The target is ribosome recycling factor from Vibrio, possibly a single domain of it.

Target sequence: MISVTLNSLVHRVPDKAELIALATEHDCQLKRIRRSRHWLLSGQEEKLRALITLLDNEAHQWIVKAIERSLPKPVFDLSAILTEKPNITLQQLVSETSCSLFEARKALDEFEGF

Starting antibody Fv, with heavy chain (HC) and light chain (LC) each numbered sequentially: VH: QVQLTESGPGLVAPSQSLSITCTVSGFSLTDYRVHWVRQPPGKGLEWLVVIKYDDETRYNSALKSRLSISKDNSKSQVFLKMNSLQTDDTAMYYCARLPTEDYWGQGTTLTVSS VL: DIELTQSPATLSVTPGDSVSLSCRASQSVGHRLHWYQQKSHESPRLLIKYIKNLESGIPSRFSGSGSGTDFTLSINSVETEDFGMYFCQQSTNGRVTFGGGTKLEIK

Modelled complex:
């Protein structure tokens, strides 16, 4: 169960009722936080990822970004990638795994014996 | 255009100290390790030392008591010092990035002669 | 320290011959075995990294093989630009060792 705070939802979406219905249809909950302008979107990881595809438009991009920030990042085994792709560049390694430049450099040095 | 350029004294008397500089361009010393390698005339390659982006160093075990390495990241310079020079320290001295993204300087000749 | 022993020290061949250069390590180096070429009055150049992976721009007549302590650089149909020195290199324990080299020369 992952929860995402959507600040001042009513003022930032074209149709709150449509968004609530869409969330419910995809087994997510969208509820106002008690005594707040903020709303809480809750659901399982896979249901939230499905919802992102339906909100991929200009009016809801801020919601998509908020969900994406709350979702778990894939964990990659950098050593295994380097074994499989020994010619991979530093930039490619960062791009494929979203690790930091520092993490990629450290993994490459360790793979090279340093 | 990655470049490494060695500069040193050329001729030094026995028992004196060597100080040579590797000036790098096209990359940052905060991102890449730099090695020193020497080659006596007509002979093979001898690795001397490495300095990593985080200032960790490793030395050739046989030469460790006479070598030191340091760098100045803001000047893009790596410094090699070798004490107690003997005539068999006569060699071409290279700085290099190895093995990944293979870049070598053109080398600088040191002659140790009385 | 890990020693790399290259053999033969000199290999005299005619262009068109195929050759194999040997590199033996005093202990296992895993995947961290590389091959360099050095021509007269030039800096070394990386040919093969991690035993068998050709660097960009290196002709396919070069190949690497081996595992553990025994490694081979092969040149299929030697060309005149291939004559020079060949070194193996390892970096298993944060320290680098080069082999003594094999000179490939025209017969």
């Amino acid at each position: 169960m992952i929860s995402v705070t959507l600040n001042s939802l009513v003022h930032r979406v074209p149709d709150k009722a449509e968004l609530i219905a869409l969330a419910t249809e995809h087994d997510c909950q969208l509820k106002r936080i008690r005594r707040s302008r903020h709303w809480l979107l809750s659901g399982q990881e896979e249901k939230l990822r499905a919802l992102i595809t339906l909100l991929d438009n200009e009016a809801h991009q801020w919601i998509v970004k908020a969900i994406e920030r709350s979702l778990p990042k894939p964990v990659f085994d950098l050593s295994a990638i380097l074994t499989e792709k020994p010619n991979i560049t530093l930039q490619q390694l960062v791009s494929e795994t979203s690790c930091s430049l520092f993490e990629a450099r450290k993994a490459l040095d360790e793979f090279e014996g340093f | 255009q990655v470049q490494l350029t060695e500069s040193g004294p050329g001729l030094v008397a026995p028992s004196q100290s060597l100080s040579i500089t590797c000036t790098v361009s096209g990359f940052s010393l905060t991102d890449y390790r730099v090695h020193w390698v020497r080659q006596p005339p007509g002979k093979g390659l001898e690795w001397l030392v490495v300095i990593k982006y985080d200032d960790e160093t490793r030395y050739n075990s046989a030469l460790k008591s006479r070598l030191s390495i340091s760098k100045d990241n803001s000047k893009s310079q790596v410094f090699l010092k070798m004490n107690s020079l003997q005539t068999d320290d006569t060699a071409m001295y290279y700085c290099a990035r190895l093995p990944t993204e293979d870049y070598w300087g053109q080398g600088t000749t040191l002659t140790v002669s009385s | 320290d890990i020693e790399l022993t290259q053999s033969p020290a000199t290999l005299s061949v005619t262009p068109g011959d195929s050759v194999s250069l040997s590199c033996r390590a005093s202990q296992s180096v895993g995947h961290r075995l590389h091959w360099y070429q050095q021509k007269s009055h030039e800096s070394p150049r990386l040919l093969i990294k991690y035993i068998k992976n050709l660097e960009s721009g290196i002709p396919s007549r070069f190949s690497g093989s081996g595992s553990g302590t025994d490694f081979t650089l092969s040149i299929n149909s030697v060309e005149t630009e291939d004559f020079g020195m060949y070194f193996c290199q390892q970096s298993t324990n944060g320290r680098v060792t080069f082999g003594g080299g094999t000179k490939l020369e025209i017969k």

Every structure and binding change described here is a computational prediction, and none has been observed in an experiment.

Step 1 makes two swaps in CDR-L3, LC S91->G and LC G94->L. Predicted affinity: down. LC S91 hydrogen-bonds to the backbone of target E112 and packs against target F114, while glycine only grazes this stretch. LC L94 keeps the backbone hydrogen bond to target G113 and adds contact with F114, and LC N93 also bonds to the G113 backbone. The additions may not make up for the missing serine, but either swap could be responsible. The starting design remains the reference.

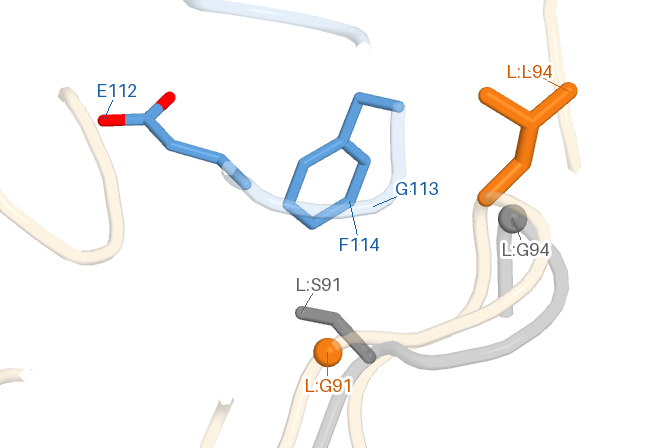
LC S91->G and LC G94->L beside target E112, G113 and F114, with old side chains in gray, new ones in orange and target residues in blue. Here and below, any dashes link polar atoms that lie close in one sampled model; the text follows the consensus of the predictions, so the two can differ.

Step 2 is HC D31->L, in CDR-H1. This variant is predicted to bind the target far better. The aspartate hardly reaches target L101 and R105, whereas the leucine packs against L101 and its backbone hydrogen-bonds to R105. Nearby, HC Y32 leaves R105 and HC K52 gains contact with target F114. An acid might seem the natural partner for an arginine, but this one forms no salt bridge. The gain plausibly comes from covering an exposed hydrophobic side chain on the target helix with another one. HC L31 is carried forward into the new reference.

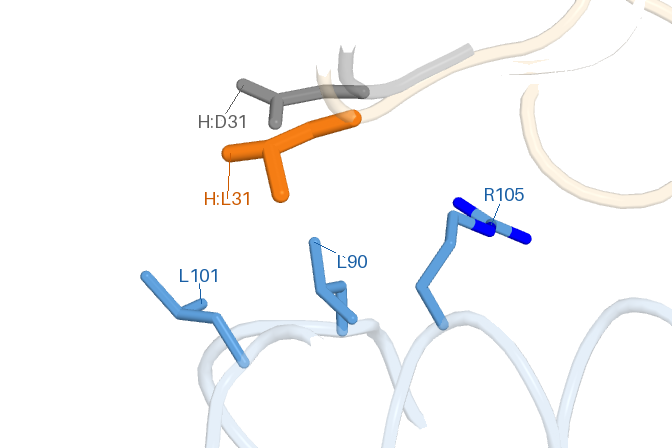
HC D31->L with target L90, L101 and R105.

Step 3 pairs HC Y53->T with HC E56->T, both in CDR-H2. Against the reference, the predicted advantage goes to the variant. HC Y53 lies against target F102 and R105, and the smaller threonine keeps only R105. HC 56 has no lasting target contact before or after, while HC R33 now packs against target D109. Less bulk may let the loops settle closer, or removing an acid may suit the target's acidic tail, but the contacts give no clear reason and neither swap is tested alone. Both threonines join the reference.

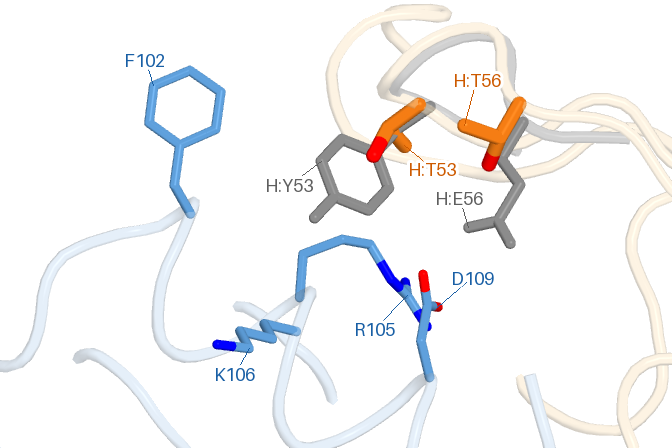
HC Y53->T and HC E56->T with target F102, R105, K106 and D109.

Step 4 is HC Y32->V, in CDR-H1. Modelled binding drops sharply. In the current reference the tyrosine rests on target L90, while valine loses L90 and only brushes target R105. HC E101 in CDR-H3 changes partners too, giving up its contact with target T89 and its hydrogen bond to the L90 backbone for a salt bridge with R105. Valine is hydrophobic but probably too short to stand in for the ring, and the new salt bridge does not compensate. The tyrosine stays.

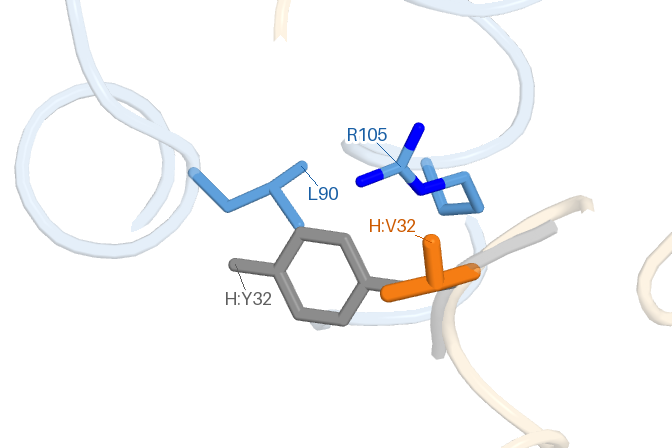
HC Y32->V with target L90 and R105.

Step 5 is HC Y32->R. With this swap, affinity is expected to fall steeply. The arginine leaves target L90 and lies against target R105, bringing two positive charges together. HC T53 loses its contact with R105, and HC E101 again trades T89 and L90 for the salt bridge. Repulsion may add to the cost, though valine does comparable damage without a charge, so the lost packing around L90 is the likelier common cause. The reference is unchanged.

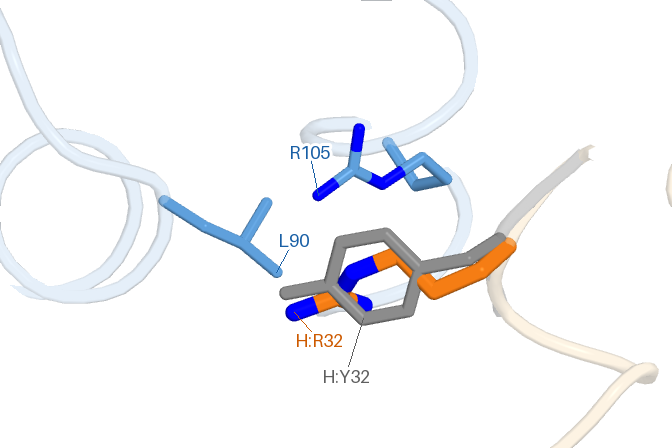
HC Y32->R with target L90 and R105, the old binder overlaid on the new pose.

Step 6 is LC H31->N, in CDR-L1. Predicted affinity: essentially flat. The histidine packs against target F111 and hydrogen-bonds to its backbone, while asparagine scarcely meets it. LC Y50 also loses contact with target P86. These contacts seem to contribute little, perhaps because LC R32 and LC Y50 also engage F111. The swap is not kept.

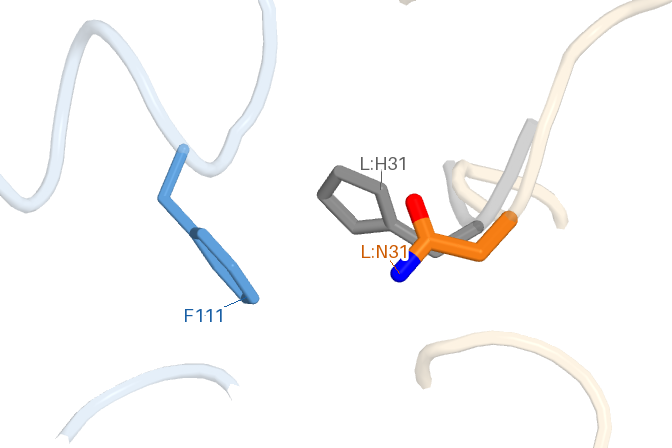
LC H31->N with target F111.

Step 7 is HC Y32->S. The model has this variant binding worse. Serine loses target L90 and makes only glancing contact with target R105, and HC E101 once more moves from T89 and L90 to R105. The loss is milder than with valine or arginine, a difference the contacts do not explain. Hydrophobic, charged and polar replacements all cause the same rearrangement, which suggests that the ring both covers L90 and helps keep HC E101 beside it. The reference keeps HC Y32.

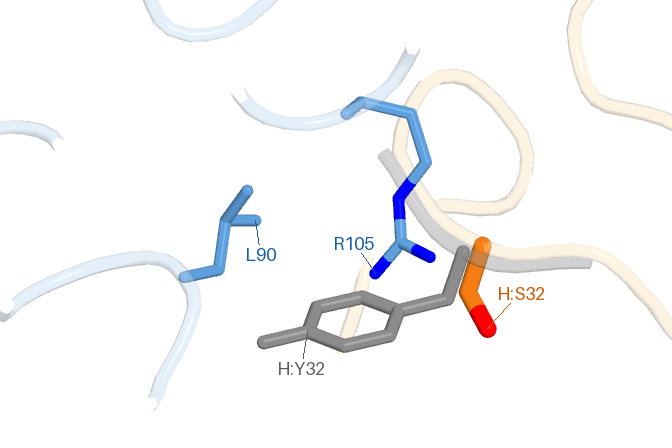
HC Y32->S with target L90 and R105.

Step 8 is LC S91->T. Set against the reference, it is a predicted tie. Threonine retains a hydroxyl and, like serine, bonds to the target E112 backbone and packs against target F114. Elsewhere, LC Y50 gains contact with E112 as HC P99 loses it, and the hydrogen bond to target N87 passes from LC K49 to the backbone of LC L54. The extra methyl appears to fit without adding anything, and the serine stays.

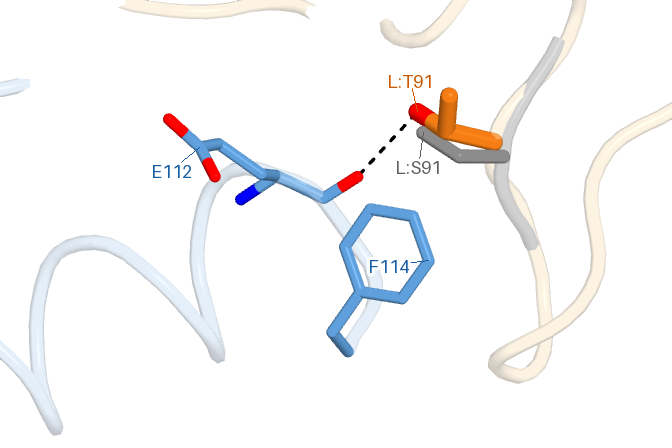
LC S91->T with target E112 and F114.

Step 9 is LC S91->A. Computed binding stays about level. Alanine still packs against target F114 but cannot make the hydrogen bond to target E112, and HC T100 loses its packing on E112. LC K49 shifts from target N87 to the P86 backbone, with LC L54 bonding to N87 instead. The hydroxyl therefore looks dispensable, and a small side chain touching F114 may be enough. The reference stands.

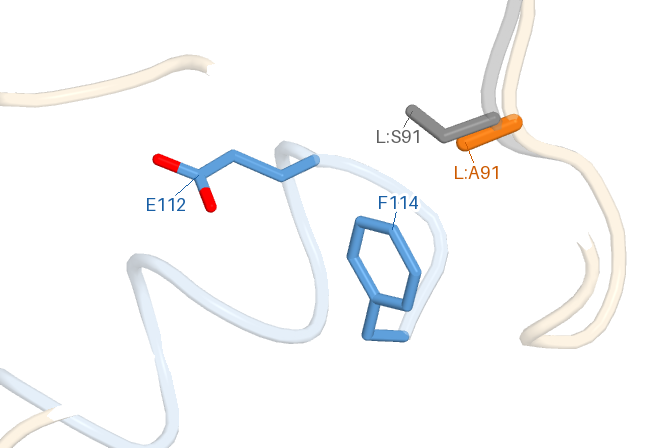
LC S91->A with target E112 and F114.

Step 10 combines LC N53->F and LC L54->F, in CDR-L2. With both in place, affinity is expected to hold steady. LC F53 sits against target P86 as the asparagine does, and LC F54 is as marginal to target N87 as the leucine. Aromatic rings often pack well on proline, but these find no new partners, probably because they lie at the rim of the interface. Neither is carried forward.

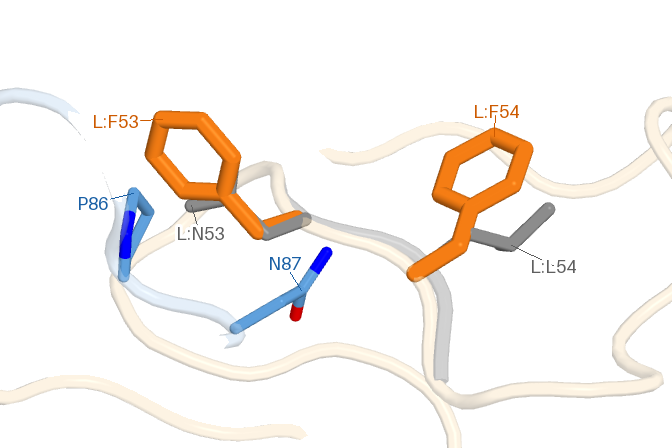
LC N53->F and LC L54->F with target P86 and N87.

Step 11 combines HC R33->M, in CDR-H1, with LC S91->G. Predicted affinity: down. HC R33 forms salt bridges with target D109 and E112 and packs against D109 and F114. Methionine preserves the packing and removes a like charge near target R105, but it forfeits the salt bridges. LC G91 again has almost no contact with E112, G113 or F114, and the hydrogen bond to target N87 moves from LC K49 to LC L54. Losing the charge pairing is a reasonable explanation, but the glycine is also present in step 1, so the cost cannot be assigned to HC M33 alone. Both swaps are dropped.

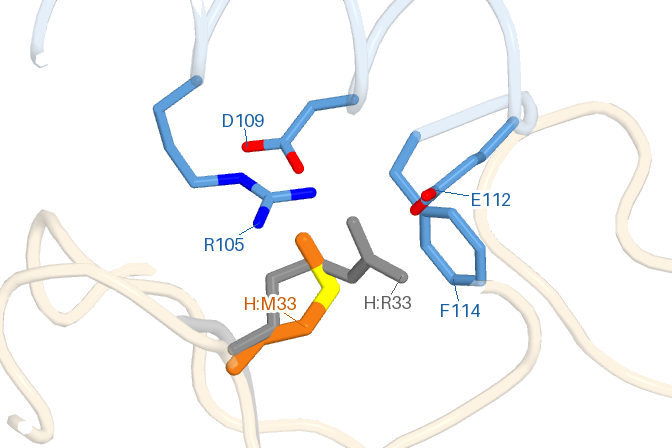
HC R33->M with target R105, D109, E112 and F114.

Step 12 is LC S91->R. This variant is predicted to bind less well. The arginine touches target F114 but loses the hydrogen bond to the E112 backbone and forms no salt bridge with that glutamate. HC P99 and HC T100 stop packing on E112, and HC E101 loses its bond to the target L90 backbone, although LC N93 gains one to target G113. Since alanine manages without the hydroxyl, the likelier problem is a long, charged side chain crowding the space next to CDR-H3. The reference keeps its serine.

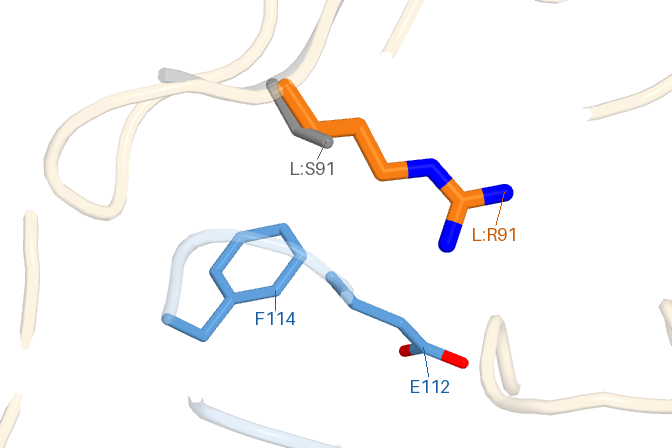
LC S91->R with target E112 and F114, the old binder overlaid on the new pose.

Step 13 is LC S91->V. Variant and reference come out about even in the model. Valine gives up the bond to target E112 and packs against G113 and F114. HC P99 and HC T100 lose their E112 packing and LC H31 its bond to target F111, while LC L54 gains a bond to target N87. The same E112 packing disappears with arginine, so that loss alone is unlikely to explain step 12. Compact size seems to matter more than polarity at LC 91. The swap is not kept.

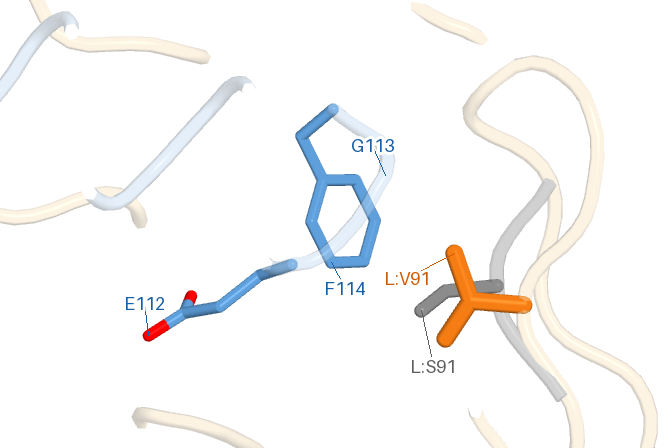
LC S91->V with target E112, G113 and F114.

Step 14 is LC H31->R. Modelled binding is about unchanged. Arginine reproduces the histidine's packing on target F111 and its hydrogen bond to that backbone, and the added charge finds no acidic partner. Together with the asparagine result, this points to a tolerant position. The histidine stays.

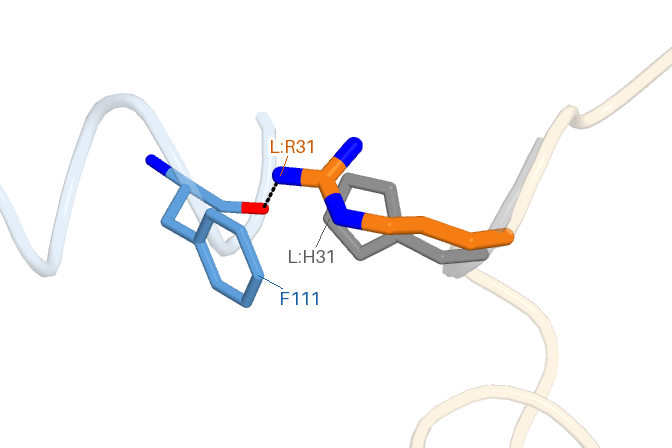
LC H31->R with target F111.

Step 15 is LC G94->S. With serine here, affinity is expected to remain much the same. The hydrogen bond to target G113 runs between backbones and survives the swap. Serine adds contact with target F114, and LC N93 bonds to the G113 backbone, as in step 1. Glycine is apparently not required here, which casts some suspicion on LC G91 in that earlier pair, though leucine is bulkier than serine and is never tested alone. The reference is retained.

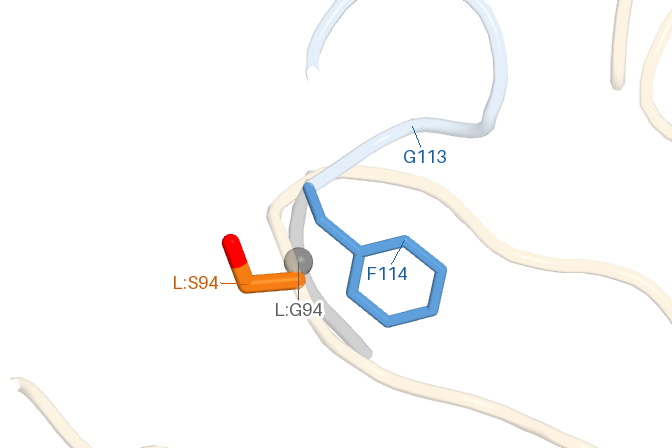
LC G94->S with target G113 and F114.

Step 16 pairs HC T100->G, in CDR-H3, with LC R95->L, in CDR-L3. Predicted affinity: roughly flat. HC T100 hydrogen-bonds to target E112 and packs against it, while glycine hardly touches it, and HC P99 loses its E112 contact as well. LC 95 makes no consistent target contact as either residue, and the bond to target N87 again moves from LC K49 to LC L54. Unless the swaps offset each other, the threonine contributes little, perhaps because HC R33 already pairs with E112. Neither swap is kept.

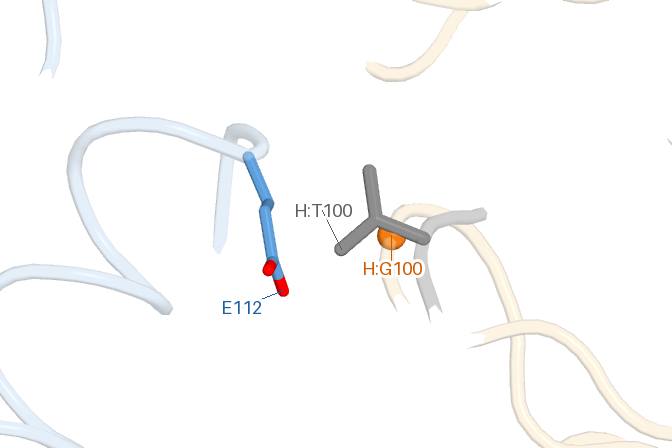
HC T100->G with target E112.

The best design overall is the reference from step 3, carrying HC D31->L, HC Y53->T and HC E56->T. It is predicted to bind far better than the starting design, and its modelled interface is confident.

Final sequence: VH: QVQLTESGPGLVAPSQSLSITCTVSGFSLTLYRVHWVRQPPGKGLEWLVVIKTDDTTRYNSALKSRLSISKDNSKSQVFLKMNSLQTDDTAMYYCARLPTEDYWGQGTTLTVSS VL: DIELTQSPATLSVTPGDSVSLSCRASQSVGHRLHWYQQKSHESPRLLIKYIKNLESGIPSRFSGSGSGTDFTLSINSVETEDFGMYFCQQSTNGRVTFGGGTKLEIK

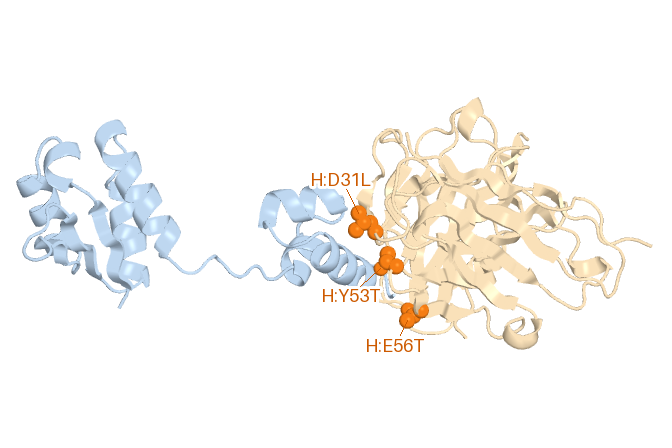
The whole final complex, with the target in pale blue, the binder in pale orange and the side chains that differ from the start as orange spheres.

For this target, the predictions favor a binder whose CDR-H1 covers the exposed helical leucines. The clearest preferences are leucine over aspartate at HC 31, against target L101, and tyrosine at HC 32, against target L90, with HC E101 beside it bonding to the L90 backbone. Arginine at HC 33 complements target D109 and E112 and is worth keeping, although its removal is only tested in a pair. Threonines at HC 53 and HC 56 are favored together.

At the target's tail, F114 is surrounded by HC R33, HC H35, HC P99, LC S91 and LC V96, while LC R32 and LC G94 bond to the backbone leading up to it. LC 91 is best given a compact side chain, with serine, threonine, alanine and valine predicted to serve about equally. The tested swaps at LC 31, LC 53, LC 54, LC 95 and HC 100, and serine at LC 94, change little. The predictions argue against replacing the HC 32 ring with a small or positively charged residue, against arginine at LC 91 and, less certainly, against glycine at LC 91 or losing the charge at HC 33.